The target is a YybH family protein from Rhodobacterales, possibly a single domain of it, with the sequence MKLMTTLATAFLLSPLASFADGHQAELEAELLAFNDRFNAYAEAHDVDGIVSLYGEESLWIAPKTPPAPAPVLARQTFSFLVANEGSISHTVDHLTISDDGTQAVMIGDAIVLVEKAGLDFTGTYLFVLEKEGDTWEIVADMFNQHVEE

The starting design is a 93-residue minibinder with the sequence SEEFVDFLEFLLNLEGVPFSDAEILVAQFKEALEEVEEEYDDDDDDDEIDEMLYRLLDIFIAKLRERMGDNPDVDIEKIEARYRKYIELLRAQ

Co-folded model of the target and the binder:
């Protein structure tokens, strides 16, 4: 009773769907690699590297506050982490890519530990990214902090 | 001293102080830091350095209350506690 396992008909149409899926998968891999670079820069305490991921006109949206210049706020935040031997890492829990492949939304946990400053918390980050040529950059960084319990 | 400025910038952002207010508070802190440091020299002992740090904390918290005291979304007591804990952790090193 495996004659219905001839999925060849569905997969005969798969080359076009697979090509479209392949491009989507390629873009997803690029964005996961972007997150890997973020985490690698954070682990290496490379402030210039992290700041370079942000677009020059990008926005930083902290809880309860108006948007602010992200290159400035990112440098401030990560300089503090470096000076205090802190750590931050990002997971990727949700990733959405625009139909034309030029914009993406990345959402995940931001896990922060700065033992020297008594800071240990998790929050949610949301990146809006744009593809400029062959590279992705952050154009908005919005985040919160989970309630401590 | 740059470590304290970096911490203050991080803390104000973490605790929901708007960037425009935080810029003013940081500038006021830097001005206070320069004035207080003129009263201490580079070879002062650890007790005098600690006195300077707690004096700067008191000055900063007074300015924070003046600017943000009417903002219900900014928990000034939490900010003070985190800053004080930071000083204590640095003293333990």

The site on the target combines a helical stretch from Val72 to Asn84, strand residues including Trp60, Leu119, Phe121 and Gln145, and the surrounding loops. The binder meets it mainly through its first and fourth helices. All structures and effects on binding described here are inferred by computation, and none has been observed. Each step places substitutions in the binder's parent sequence, the best design so far, and is judged against it.

The first step puts alanine in place of Asp6, lysine in place of Leu14, isoleucine in place of Phe19 and glutamate in place of Asp73. The modelled interaction gets weaker. In the parent, Leu14 rests on target Phe121 and Gln145, and Phe19 covers target Ala68, Pro69, Val72 and Leu73. Both nonpolar contacts may suffer, but the variant has no reliable placement from which to tell.

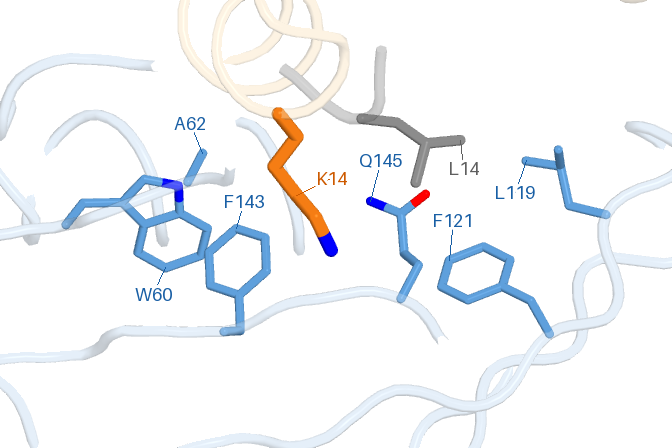
Lysine in place of Leu14, overlaid on the parent's pose near target Phe121 and Gln145, with the old side chain gray, the new one orange and target residues blue. Here and below, any dashes link polar atoms that lie close in one sampled model; the text goes by what most predictions agree on, which may be fewer bonds.

Next come isoleucines in place of Phe7 and Phe19, lysine in place of Arg82 and methionine in place of Gln93. The calculation disfavors them. No dependable pose emerges. Two rings that lay against the target are gone, and the salt bridge from Arg82 to target Glu148 would have to be made by a shorter side chain.

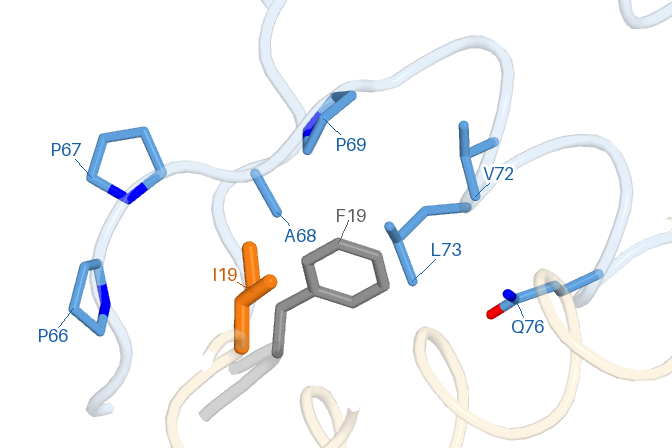
Isoleucine in place of Phe19, overlaid on the parent's pose beside target Ala68, Pro69, Val72 and Leu73.

With isoleucine in place of Asp6, leucine in place of Glu9, valine in place of Leu89 and tryptophan in place of Gln93, the design is expected to be a weaker binder. Its position is uncertain. Isoleucine and valine branch close to the backbone and suit helices less well than leucine, and valine may fall short of target Ala117, which Leu89 touches.

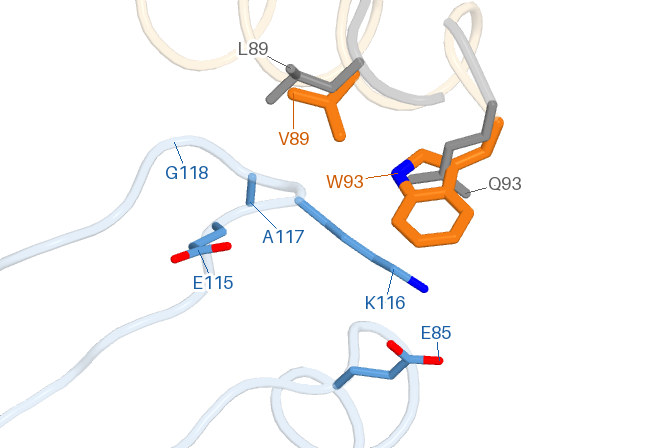
Valine in place of Leu89 and tryptophan in place of Gln93, near target Lys116 and Ala117.

The fourth step, leucine in place of Asp6 and isoleucine in place of Leu33, is disfavored by the calculation. Asp6 lies against target Phe80, a chemically reasonable partner for leucine, while Leu33 in the second helix has no regular target contact. The variant cannot be placed reliably, and the contacts do not say why.

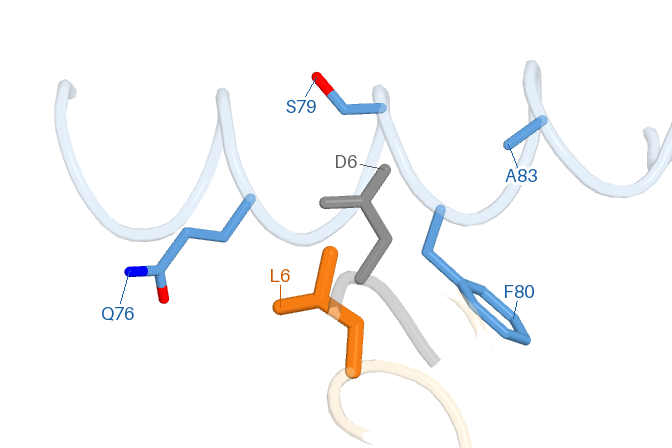
Leucine in place of Asp6, beside target Ser79 and Phe80.

The fifth step introduces glutamate in place of Asp6, tyrosine in place of Phe7, aspartate in place of Gly16 and leucine in place of Tyr86. The modelled interaction weakens. The pose is unresolved, but leucine cannot make the hydrogen bond that Tyr86 forms with target Asn84, and losing glycine may strain the loop that brushes target Pro63 and Thr65.

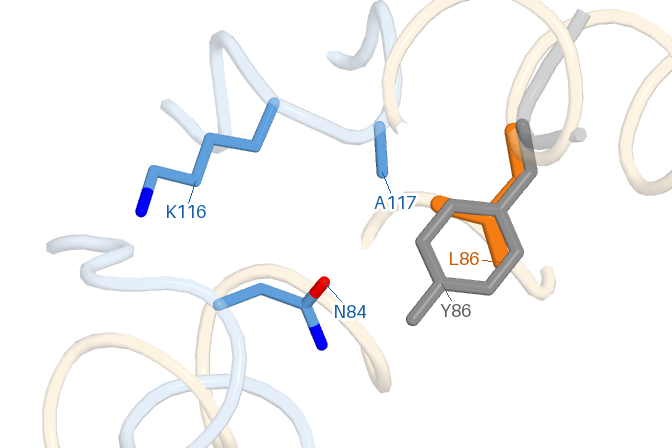
Leucine in place of Tyr86, overlaid on the parent's pose near target Asn84 and Ala117.

Leucine in place of Asp6, now with glycine in place of Asp43, is expected to give a weaker binder. Asp43 sits in a loop without lasting target contacts, and no clear pose results. Here too, offering target Phe80 a nonpolar neighbor is not sufficient.

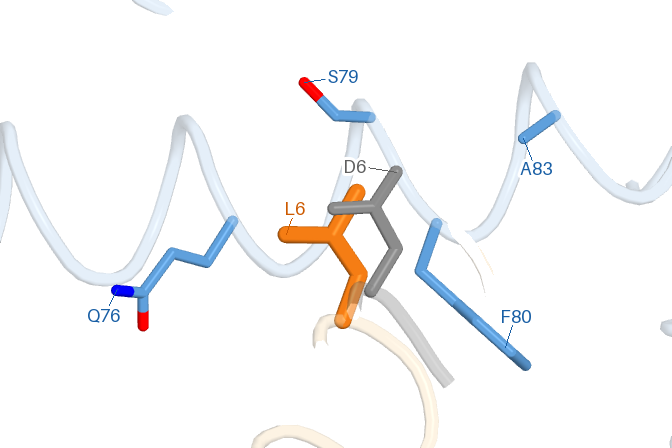
Leucine in place of Asp6, with target Gln76, Ser79, Phe80 and Ala83.

The seventh step has aspartate in place of Glu3, lysine in place of Glu9 and leucines in place of Phe10 and Asp73. It is disfavored by the calculation. Phe10 spans target Thr77, Phe80 and Leu119, a hollow that leucine may fill less well. The charge beside target Gln76 is also reversed, and with no settled pose these effects cannot be separated.

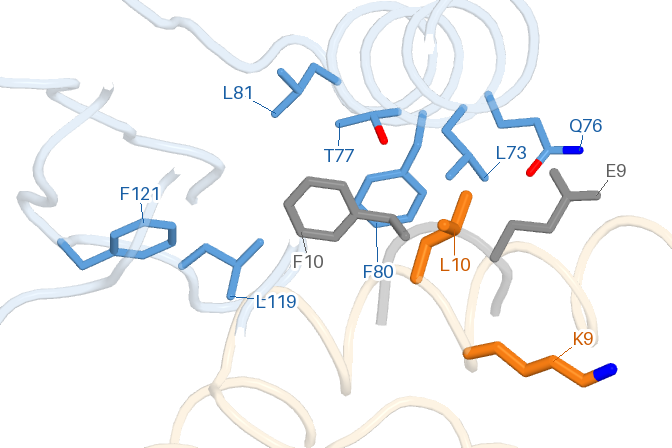
Leucine in place of Phe10 and lysine in place of Glu9, near target Gln76, Thr77, Phe80 and Leu119.

When leucine in place of Asp6 is paired with arginine in place of Leu14, the modelled interaction gets weaker. Arginine brings a charge to the contact with target Phe121 and Gln145, although it can also pack and donate hydrogen bonds. The complex is too uncertain to show which substitution is responsible.

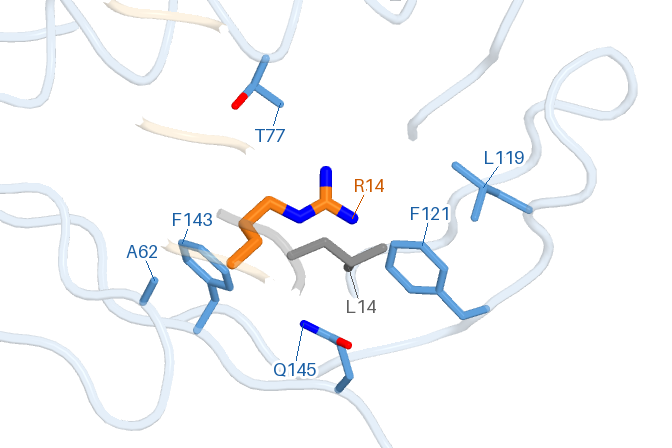
Arginine in place of Leu14, overlaid on the parent's pose near target Phe121 and Gln145.

The ninth step combines leucine in place of Asp6, methionine in place of Phe10, valine in place of Pro18 and tyrosine in place of Gln93. A weaker binder is expected. No credible pose forms, perhaps because flexible methionine replaces a rigid ring and the loop loses the proline that sat against target Thr65 and Pro66.

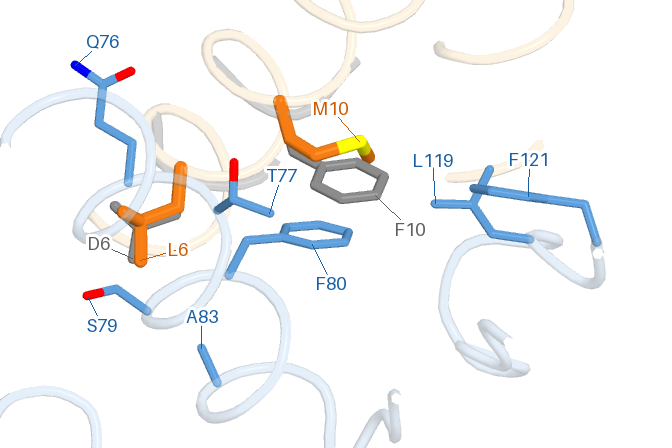
Methionine in place of Phe10 and leucine in place of Asp6, around target Thr77, Phe80 and Leu119.

Arginine in place of Phe10 together with lysine in place of Leu14 is disfavored by the calculation. The binder finds no definite position. Two positive charges one helical turn apart now face target Phe80, Leu119 and Phe121, where shedding their water would probably be costly.

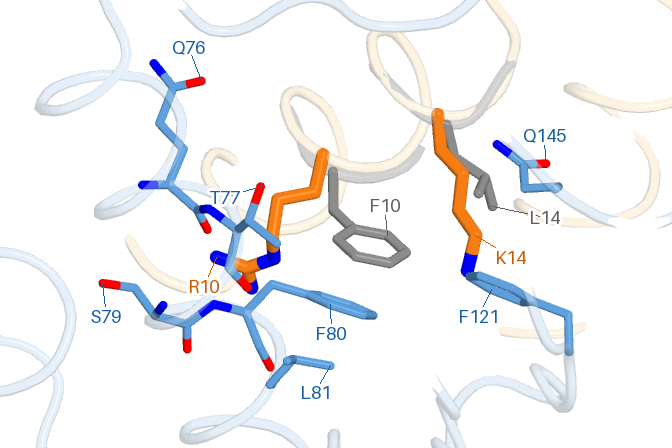
Arginine in place of Phe10 and lysine in place of Leu14, overlaid on the parent's pose near target Phe80 and Phe121.

The eleventh step uses valines in place of Phe10 and Asn13, tryptophan in place of Asp73 and leucine in place of Lys85. The modelled interaction is weaker. Although the pose is in doubt, valine offers far less surface than Phe10 and cannot reproduce the hydrogen bond from Asn13 to target Trp60.

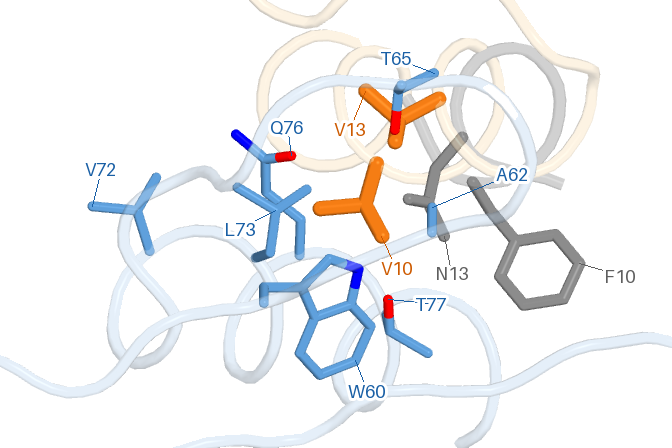
Valines in place of Phe10 and Asn13, overlaid on the parent's pose near target Trp60, Leu73 and Thr77.

With serine in place of Glu9 and isoleucine in place of Gln93, the design is expected to bind more weakly. Glu9 leans on target Gln76, whereas the terminal Gln93 only grazes target Lys116. Serine's short reach and lower helix preference might explain why no firm pose appears.

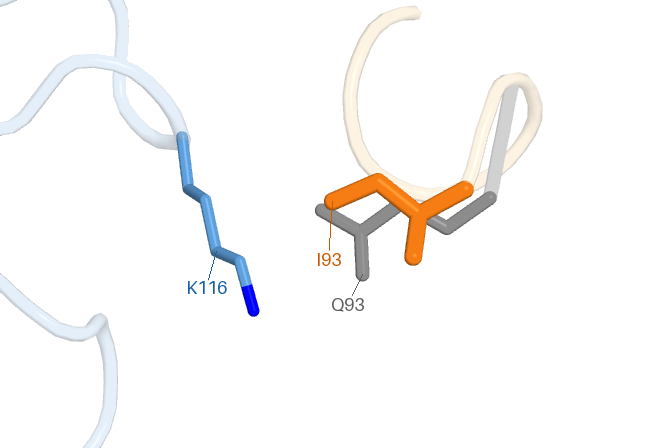
Isoleucine in place of Gln93, overlaid on the parent's pose beside target Lys116.

The thirteenth step brings lysine in place of Glu3, arginine in place of Glu9, threonine in place of Leu14 and glutamine in place of Asp73. The calculation disfavors this set. The placement is unreliable; the first helix undergoes two charge reversals, and threonine may be too short to cover target Phe121.

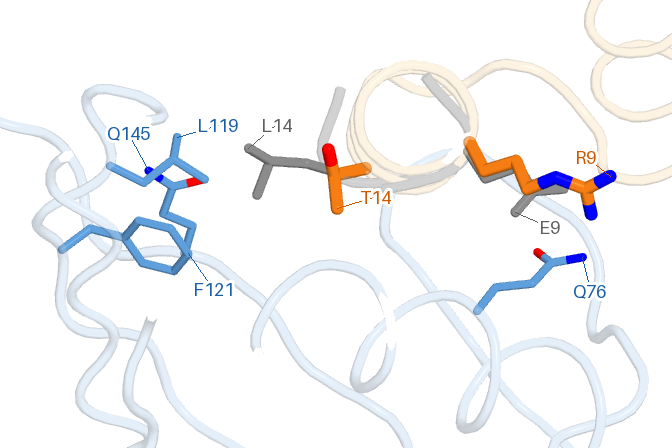
Threonine in place of Leu14 and arginine in place of Glu9, near target Gln76, Phe121 and Gln145.

The next step puts leucines in place of Phe4 and Asp6. The modelled interaction gets much stronger, and this design becomes the parent sequence. Leu6 lies against both Ser79 and Phe80 of the target, where aspartate reached only Phe80, while binder Phe7 gives up its contact with target Ala117.

Leucine suits an aromatic neighbor better than a carboxylate does, yet every earlier variant carrying Leu6 was disfavored, so that chemistry is not the whole explanation. Position 4 has no persistent target contact before or after. It may influence how the first helix sits within the binder, but neither substitution was tried alone.

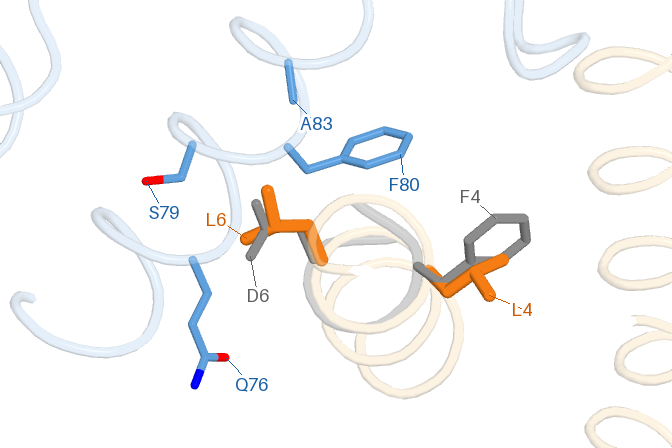
Leucines in place of Asp6 and Phe4, with target Ser79 and Phe80.

On this parent, serine in place of Val17 and valine in place of Leu89 are expected to make a much weaker binder. The pose becomes indeterminate. Val17 only skims target Thr65 but may support its own loop, and shortening Leu89 again risks the contact with target Ala117.

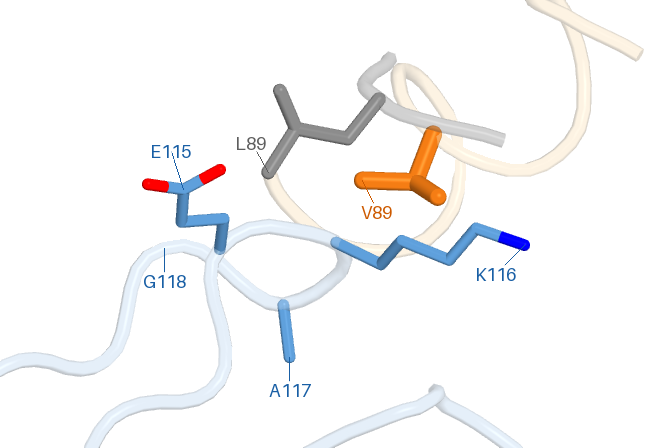
Valine in place of Leu89, overlaid on the parent's pose near target Lys116 and Ala117.

Histidine in place of Phe10 with glutamate in place of Leu14 is strongly disfavored by the calculation. His10 keeps target Phe80 and Leu119 but loses Thr77, and Glu14 makes only glancing contact with target Leu119, Phe121 and Gln145. Binder Pro18 also leaves target Pro66. New contacts from Phe7 to target Ala117 and from Gln93 to target Lys116 do not compensate, which suggests that this largely nonpolar patch is poorly served by a polar ring and a carboxylate.

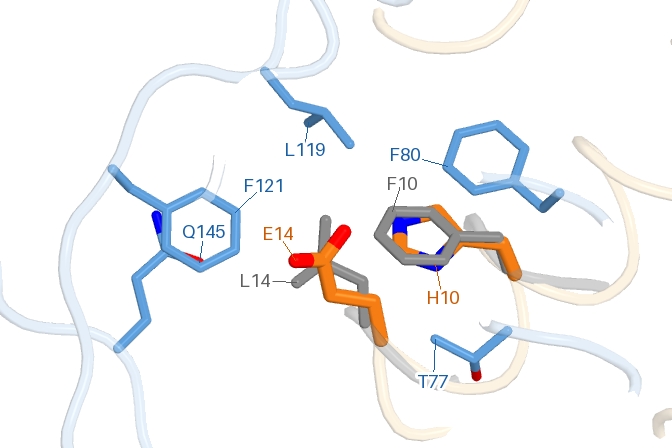
Histidine in place of Phe10 and glutamate in place of Leu14, facing target Thr77, Phe80, Leu119, Phe121 and Gln145.

With serines in place of Phe10 and Tyr86, the modelled interaction becomes far weaker. No trustworthy pose remains. Two large rings are removed at once, and serine's hydroxyl is probably too near the backbone to reach target Asn84 as tyrosine's does.

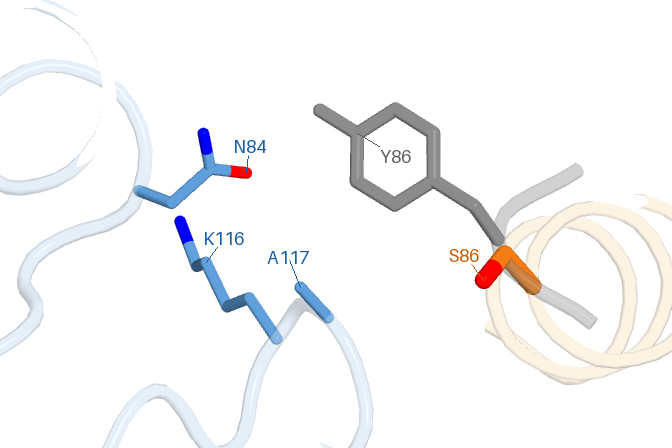
Serine in place of Tyr86, overlaid on the parent's pose near target Asn84 and Ala117.

The eighteenth step places arginine in place of Leu14, glutamates in place of Lys30 and Asp44, and phenylalanine in place of Tyr83. The design is expected to be a stronger binder and becomes the parent sequence. Arg14 retains the packing on target Phe121 and adds a hydrogen bond to target Gln145, while binder Gln93 settles against target Lys116.

The other three positions make no sustained target contact, but could contribute through the binder's fold or charge. Arg14 with Leu6 was disfavored in the eighth step, which lacked these three and Leu4, so any benefit from arginine appears to depend on the rest of the sequence.

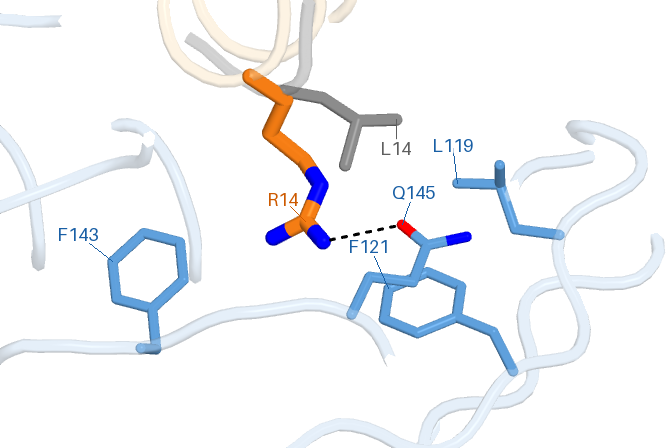
Arginine in place of Leu14, beside target Phe121 and Gln145.

This last design is the best overall, with a confidently modelled interface and a predicted interaction much stronger than at the start. It carries Leu4, Leu6, Arg14, Glu30, Glu44 and Phe83, and its sequence is SEELVLFLEFLLNREGVPFSDAEILVAQFEEALEEVEEEYDDDEDDDEIDEMLYRLLDIFIAKLRERMGDNPDVDIEKIEARFRKYIELLRAQ

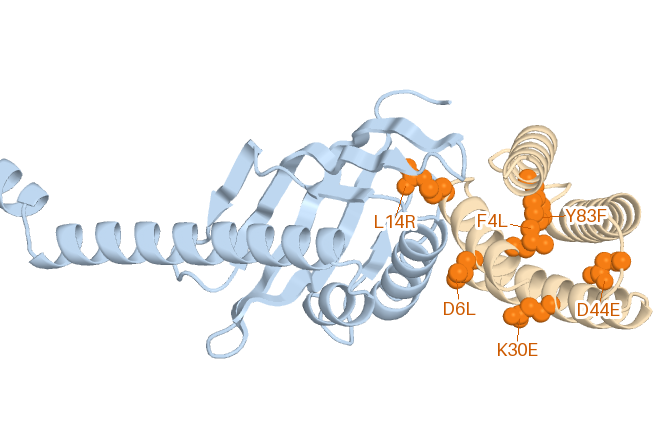
The final complex, with the target pale blue, the binder pale orange and the side chains that differ from the start as orange spheres.

The predictions favor a binder whose first helix surrounds target Phe80 with nonpolar side chains: Phe7, Phe10 and Leu6, the last favored only alongside Leu4. Phe10 also reaches target Thr77 and Leu119, and every variant replacing it was disfavored. Position 14 appears to need enough length to pack on target Phe121, with arginine, in the final context, also bonding to Gln145. Around this center, binder Glu9 meets target Gln76, Asn13 bonds to target Trp60, and Phe19 covers the nonpolar patch at target Pro69 and Val72.

On the fourth helix, the favored design keeps Tyr86 for target Asn84 and Leu89 for target Ala117, while Lys78 pairs with target Glu148 and Arg82 bonds to the backbone of target Glu149. The calculations argue against shrinking the aromatic contacts, placing polar or charged side chains at position 10, or putting a short or acidic one at position 14. Because all substitutions were made in groups, these preferences are best supported in the combinations actually modelled.